# Side-chain changes in a nanobody against an EthD family reductase

The target, an EthD family reductase from Halobacteria: MTKLAITLRRREGTSFEEFREYYREEHAPLAADLPGLERYAVSFPSDPESASYDALAELYFPDGETMAAAFDSDLGREVTTDAETFADMDAAERVVLEEDVVVD

The starting binder, a nanobody: QVQLQESGGGLVQAGGSLRLSCTTSGFPSYFRTISWFRQAPGEEREFVGAIRGQDGSTDYADSVEGRFTISRDNAKNTFYLQMNSLKTEDTAVYYCARDRFPSDDYRDPAAMDVWGQGTQVTVSS

Computed backbone of the complex, before any changes:
Amino acid sequence: MTKLAITLRRREGTSFEEFREYYREEHAPLAADLPGLERYAVSFPSDPESASYDALAELYFPDGETMAAAFDSDLGREVTTDAETFADMDAAERVVLEEDVVVD
Amino acid sequence: QVQLQESGGGLVQAGGSLRLSCTTSGFPSYFRTISWFRQAPGEEREFVGAIRGQDGSTDYADSVEGRFTISRDNAKNTFYLQMNSLKTEDTAVYYCARDRFPSDDYRDPAAMDVWGQGTQVTVSS
Repeated sequence: MTKLAITLRRREGTSFEEFREYYREEHAPLAADLPGLERYAVSFPSDPESASYDALAELYFPDGETMAAAFDSDLGREVTTDAETFADMDAAERVVLEEDVVVD
Repeated sequence: QVQLQESGGGLVQAGGSLRLSCTTSGFPSYFRTISWFRQAPGEEREFVGAIRGQDGSTDYADSVEGRFTISRDNAKNTFYLQMNSLKTEDTAVYYCARDRFPSDDYRDPAAMDVWGQGTQVTVSS
């Protein structure tokens, strides 16, 4: 199981509430259809004023090849283009992880 | 389709500078590692440098460290190789290539899944 974790910050001039609402209502439903995606969660800080980022996205694929193909797809391009409309993607940090589940 | 296209090669005198571009399409440029390689006649492809998609960090071959800089412009889907203080031994065809995902073998040509066509750089003495 290959996991992609992304920390995101909102664009300059956008409120946290605007960022979260768009993410929940527009972006996440679009990204949920990525081919091969098995699990997807978006988390927001409990205290946005003190947090170092505005959201954490966690996407799960069977393997790295499936993940790469998803982002090479037409929908993958649409998802990344949409992200740029409401998030500061230059500030985003992305990491590919191999997750060990300790407690299920 | 995933594609990479190099541009900006040419003839330059030793000590000069040149900037190469690698324009990408069909994938988000900030998501993948892009490596630059070069190949002189009769030689194997040699690693030049890379920019990692995870954090934008860069790594360079010892032979170019301090002279070459890799950067990216996500809005233009373009990666740059800025080459300064060029030497005649820098003469080669330069290629950009996309790292096979997930892979941390970005220095290895065999670990690349997509290659550009290459651009010639010639450094005269």

The site spans helical target residues, including M67, A68, F71, D72, T80 and M89, and strand residues L4, R94 and V96. The binder initially meets both regions with its CDR1 and CDR3 loops, while CDR2 lies against the strand carrying target R94. Numbering runs sequentially along each chain and follows no antibody scheme. All structures and binding outcomes here are computed predictions, not measurements.

Step 1. Versus the starting design, the Y30K variant is predicted to be the weaker binder. In CDR1, Y30 rests against target T80, M89 and R94, whereas the lysine variant has no reliable placement. A flexible, positive side chain is probably a poor substitute for a ring beside an arginine. The start remains the working design.

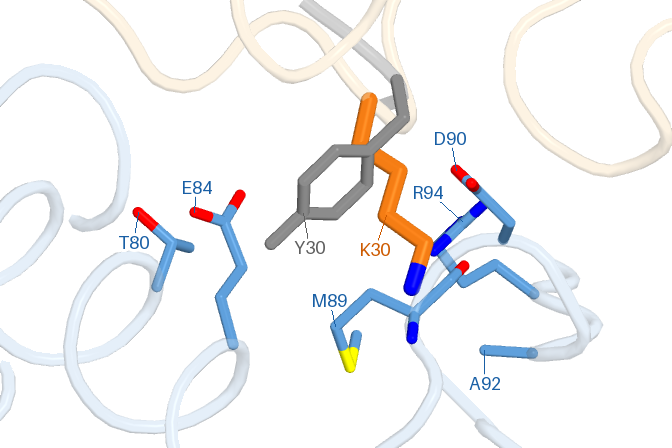
Y30K laid onto the earlier pose, with the old side chain gray, the new one orange, and target T80, E84, M89, D90, A92 and R94 blue. Here and below, any dashes link polar atoms that lie close in one sampled model; the discussion ignores those that don't recur across predictions.

Step 2. Assuming the binder acquires P102L, the complex is expected to be more stable. The CDR3 proline touches target G64, while leucine lies against target R94 and V96, plausibly matching the valine and the arginine's nonpolar stem. Binder Y30 and G53 also gain backbone hydrogen bonds to target R94, and binder F101 reaches target F71. P102L is carried forward.

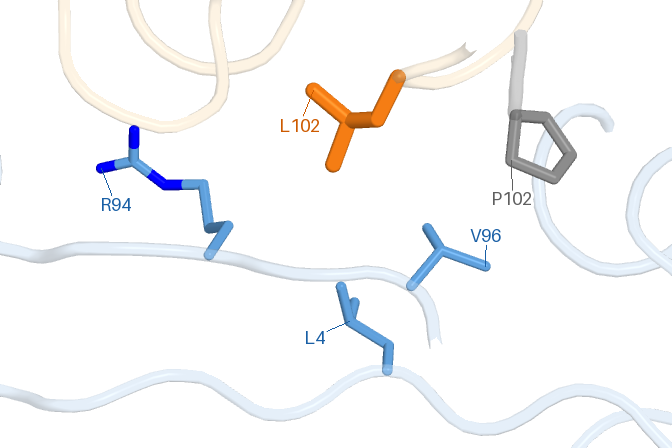
P102L, with the old binder laid onto the new pose, beside target L4, R94 and V96.

Step 3. I'd call R32G a heavy loser for predicted binding. R32 in CDR1 forms a salt bridge with target D72, and with glycine no dependable pose emerges. The likely cost is losing a side chain that can engage this aspartate, so R32 stays.

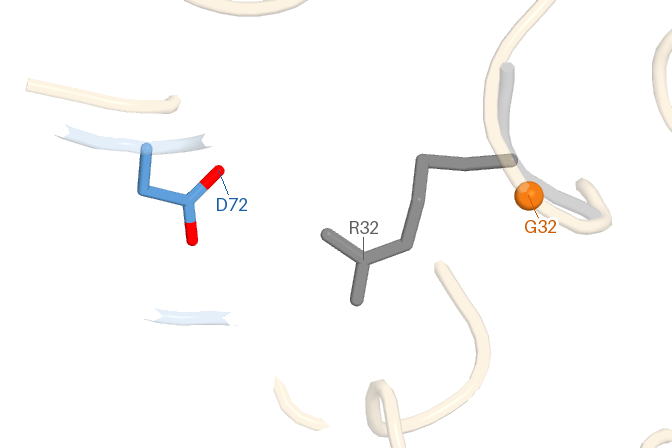
R32G laid onto the earlier pose, beside target D72.

Step 4. The Q54F mutant looks like a large step backward in modelled binding. Q54 in CDR2 shares a backbone-to-backbone hydrogen bond with target R94, while the variant cannot be placed with confidence. Phenylalanine has the same backbone groups, so that contact alone does not explain the result. Q54 is kept.

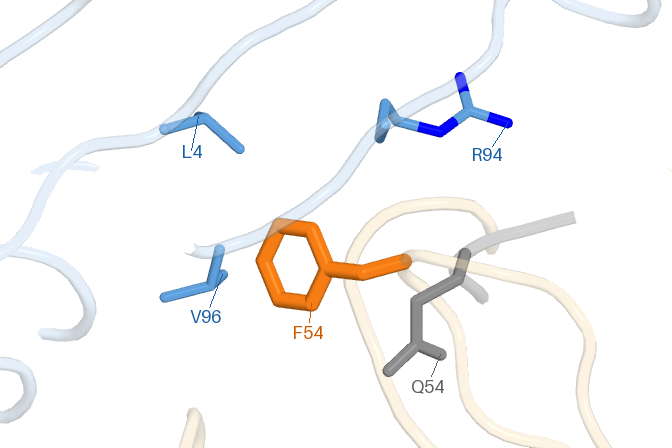
Q54F with target L4, R94 and V96.

Step 5. Carrying Y30N, the binder is greatly impaired in predicted binding relative to the working design. Y30 now lies against target E84, M89 and R94, hydrogen bonding to E84 and, through its backbone, to R94. Asparagine leaves the pose uncertain, probably because it is too short to cover the same surface. The change is dropped.

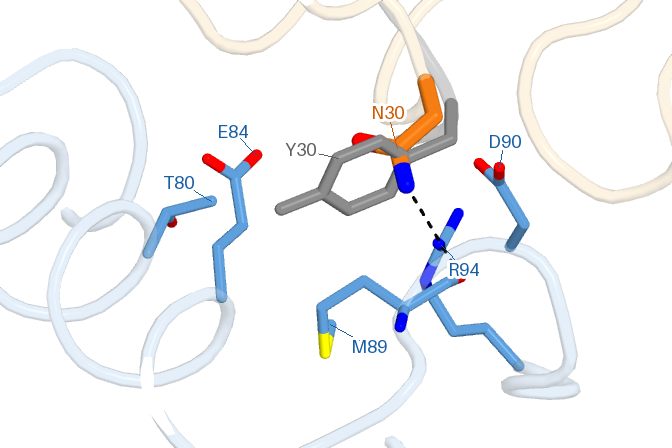
Y30N with target T80, E84, M89, D90 and R94.

Step 6. The G26W change seems to help computed binding. Glycine at this CDR1 position only grazes target R77, whereas tryptophan settles against it. Binder P28 gains contact with target F71, and binder Y30 with target T80. Binder Y30, G53 and Q54 lose backbone hydrogen bonds to target R94, though Q54 forms another hydrogen bond to it. The benefit could come from the ring or from replacing a flexible glycine. G26W joins the working design.

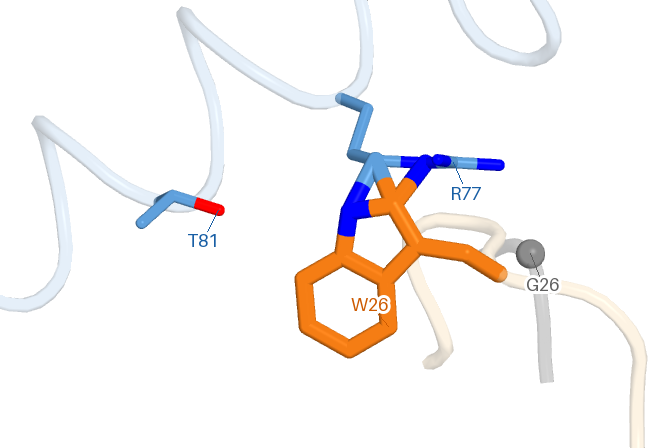
G26W with target R77 and T81.

Step 7. Versus the working design, the W26G+F27H variant is predicted to be much the weaker binder. The pair removes the tryptophan lying on target R77 and alters its CDR1 neighbor F27, which has no consistent target contact. No trustworthy pose results, and this step alone cannot divide the blame. Neither change is kept.

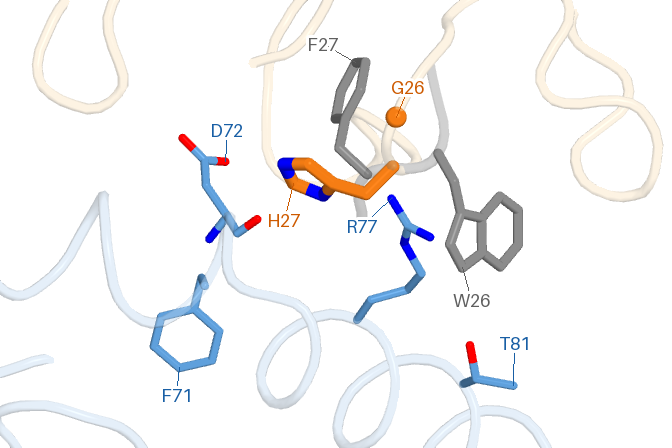
W26G+F27H laid onto the earlier pose, near target F71, D72, R77 and T81.

Step 8. Assuming the binder acquires F27H alone, the complex is expected to be far less stable. Even with W26 present, the pose becomes uncertain. Contacts do not explain this, since F27 makes no lasting ones with the target, but its hydrophobic ring may support CDR1 from within. F27 stays.

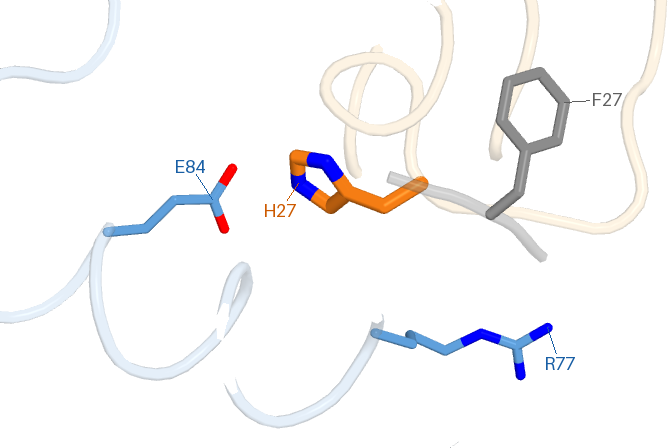
F27H laid onto the earlier pose, near target R77 and E84.

Step 9. I'd call Y30H+F31H a loser by a wide margin for modelled binding. Y30 covers target T80, E84, M89 and R94 and hydrogen bonds to E84, while its neighbor F31 meets target F71 and R94. The double variant finds no convincing placement. Smaller, more polar rings may fill this surface poorly, though neither change is isolated. Both are discarded.

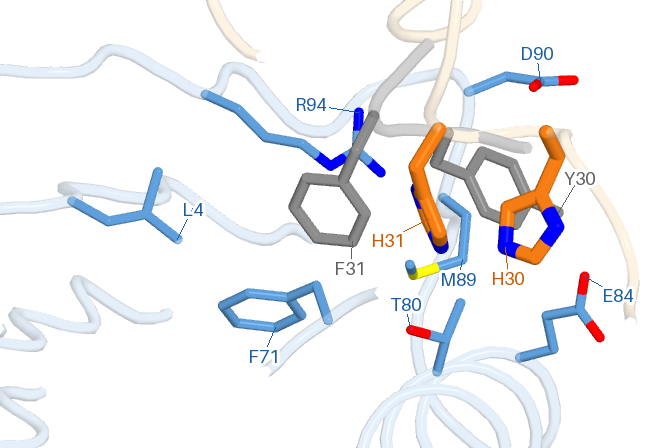
Y30H+F31H laid onto the earlier pose, with target L4, F71, T80, E84, M89, D90 and R94.

Step 10. The L102P mutant looks like a major setback in predicted binding. Restoring proline removes the leucine resting on target R94 and V96 and leaves no reliable pose. The direction agrees with step 2, and the effect is larger now that the binder carries W26. L102 stays.

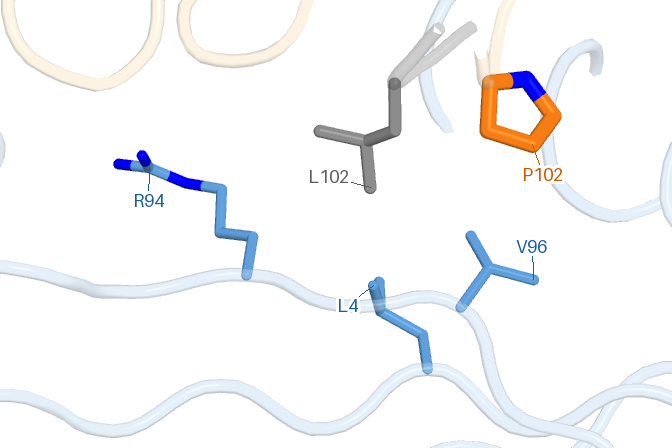
L102P laid onto the earlier pose, beside target L4, R94 and V96.

Step 11. Carrying P28N+R32Y, the binder is greatly improved in computed binding. In CDR1, P28 simply touches target F71. Asparagine lies against target F71 and T80, hydrogen bonds to T80 and the F71 backbone, and bonds to target D72 through its own backbone. Y32 replaces the salt bridge to D72 with a hydrogen bond and close packing. Binder W26 also reaches D72, while binder R98 loses its salt bridge to it and binder F101 leaves target V96. Proline cannot donate hydrogen bonds, so asparagine plausibly suits this polar spot better, but the credit belongs to the pair. Both enter the working design.

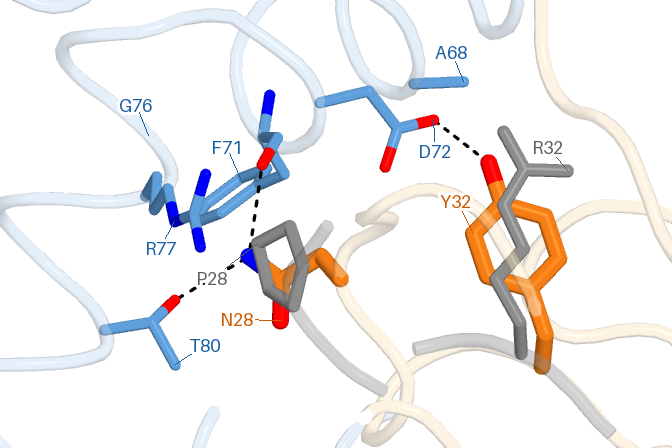
P28N+R32Y with target A68, F71, D72, G76, R77 and T80.

Step 12. The L102D change seems to hurt predicted binding badly. Leucine's contacts with target R94 and V96 vanish, and aspartate finds no steady partner. The binder shifts, and its N28 loses hydrogen bonds to target F71 and T80. Despite the nearby arginine, this patch appears to favor nonpolar bulk over negative charge. L102 is retained.

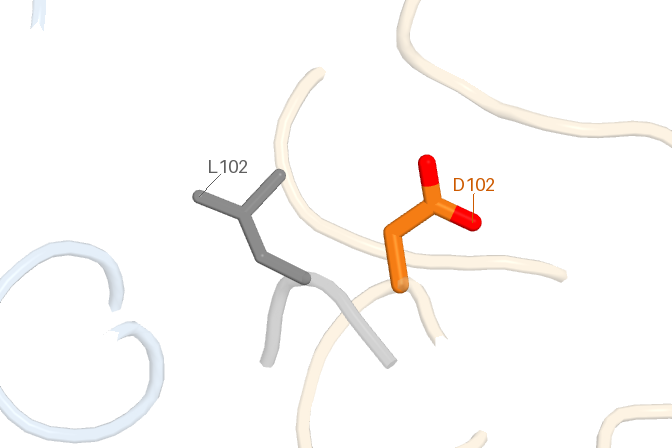
L102D, with the old binder laid onto the new pose and no target residue close enough to draw.

Step 13. Versus the working design, the W26D variant is predicted to be about as good a binder. Tryptophan rests on target D72 and R77, while aspartate only brushes R77. Binder N28 gains contact with R77 and a hydrogen bond to the target G76 backbone, perhaps compensating, although binder Q54 loses hydrogen bonds to target R94. The large ring thus seems dispensable here, but with no clear gain, W26 stays.

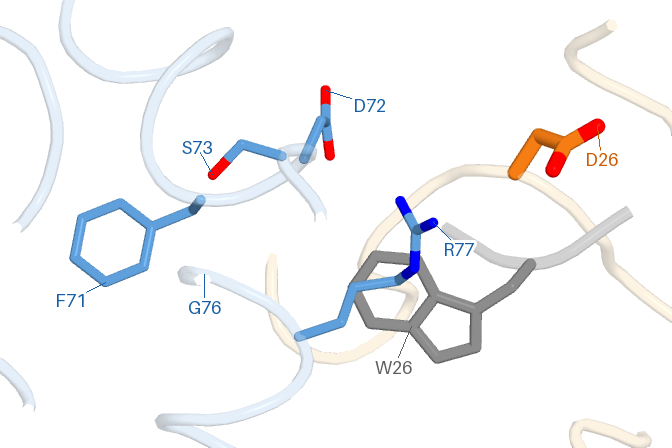
W26D with target F71, D72, S73, G76 and R77.

Step 14. Assuming the binder acquires F101T, the modelled complex will be much less stable. F101 in CDR3 spans target M67, A68 and F71, whereas threonine reaches only A68. The pose moves, and binder N28 again loses its hydrogen bonds to target F71 and T80. Threonine is probably too small and polar for this hydrophobic patch, so F101 is kept.

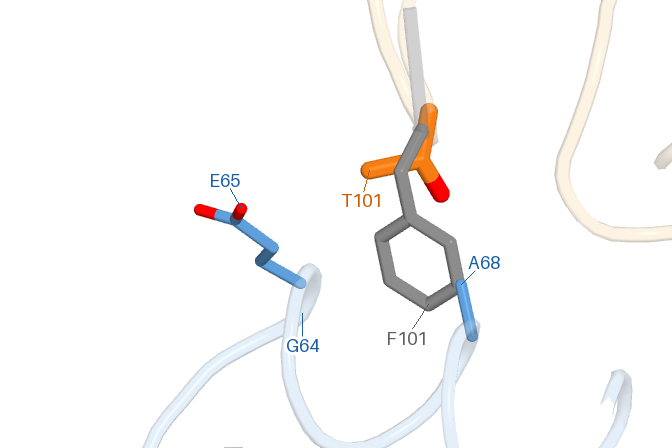
F101T, with the old binder laid onto the new pose, beside target G64, E65 and A68.

Step 15. I'd call L102H a severe loss for predicted binding. Histidine keeps contact with target V96 but not R94. Binder R98 regains its salt bridge to target D72, yet binder N28 loses hydrogen bonds to target F71 and D72. A flat, polar ring seems to fit less well than leucine, with effects reaching CDR1. The working design is unchanged.

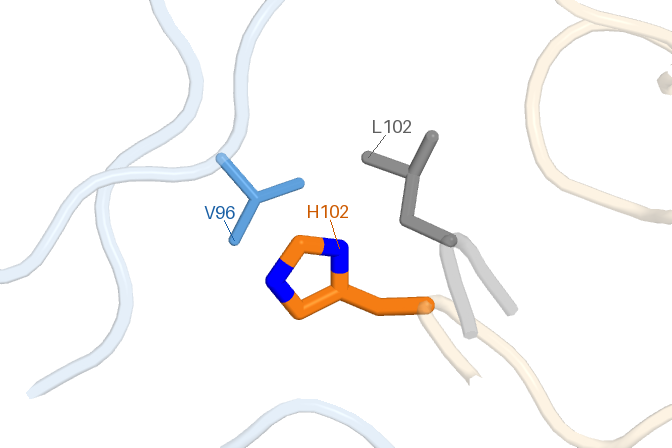
L102H, with the old binder laid onto the new pose, beside target V96.

Step 16. The W26D+Y30N mutant looks like a step backward in computed binding. D26 only skims target D72 and R77, and N30 keeps just T80 among the tyrosine's target partners. A new salt bridge from binder K76 to target E84 does not make up the difference. Since W26D alone is roughly neutral and Y30N hurts in step 5, losing the tyrosine is the likelier cause. Neither change is kept.

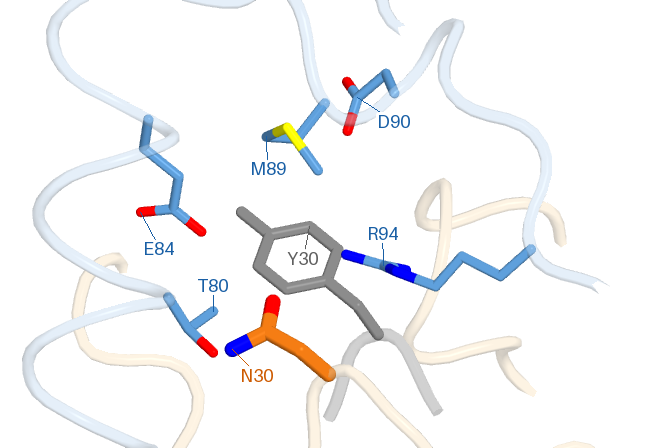
Y30N with target T80, E84, M89, D90 and R94.

The best design overall carries G26W+P28N+R32Y+P102L. It has a confidently modelled interface and is predicted to bind far better than the start.

Its sequence: QVQLQESGGGLVQAGGSLRLSCTTSWFNSYFYTISWFRQAPGEEREFVGAIRGQDGSTDYADSVEGRFTISRDNAKNTFYLQMNSLKTEDTAVYYCARDRFLSDDYRDPAAMDVWGQGTQVTVSS

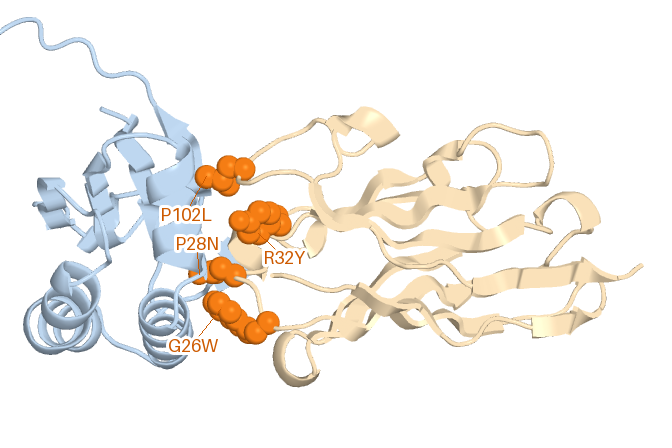
The whole final complex, with the target pale blue, the binder pale orange, and side chains that differ from the start as orange spheres.

Against this target, the predictions favor a CDR1 that combines aromatic packing with hydrogen bonding. Binder Y30 covers target T80, E84, M89 and R94, and binder F31 meets target L4, F71 and R94. Binder N28 and Y32, favored as a pair, supply hydrogen bonds around target F71, D72 and T80. Position 26 is more tolerant: tryptophan beats glycine, and aspartate does about as well as tryptophan.

In CDR3, the predictions favor hydrophobic side chains, with F101 on the helical patch of target M67, A68 and F71, and L102 on target R94 and V96. In CDR2, they favor keeping Q54, which hydrogen bonds to that same strand.

They argue against lysine or asparagine at binder position 30, paired histidines at 30 and 31, glycine at 32, phenylalanine at 54, threonine at 101, and proline, aspartate or histidine at 102. They also disfavor histidine in place of binder F27, even though that residue makes no steady contact with the target.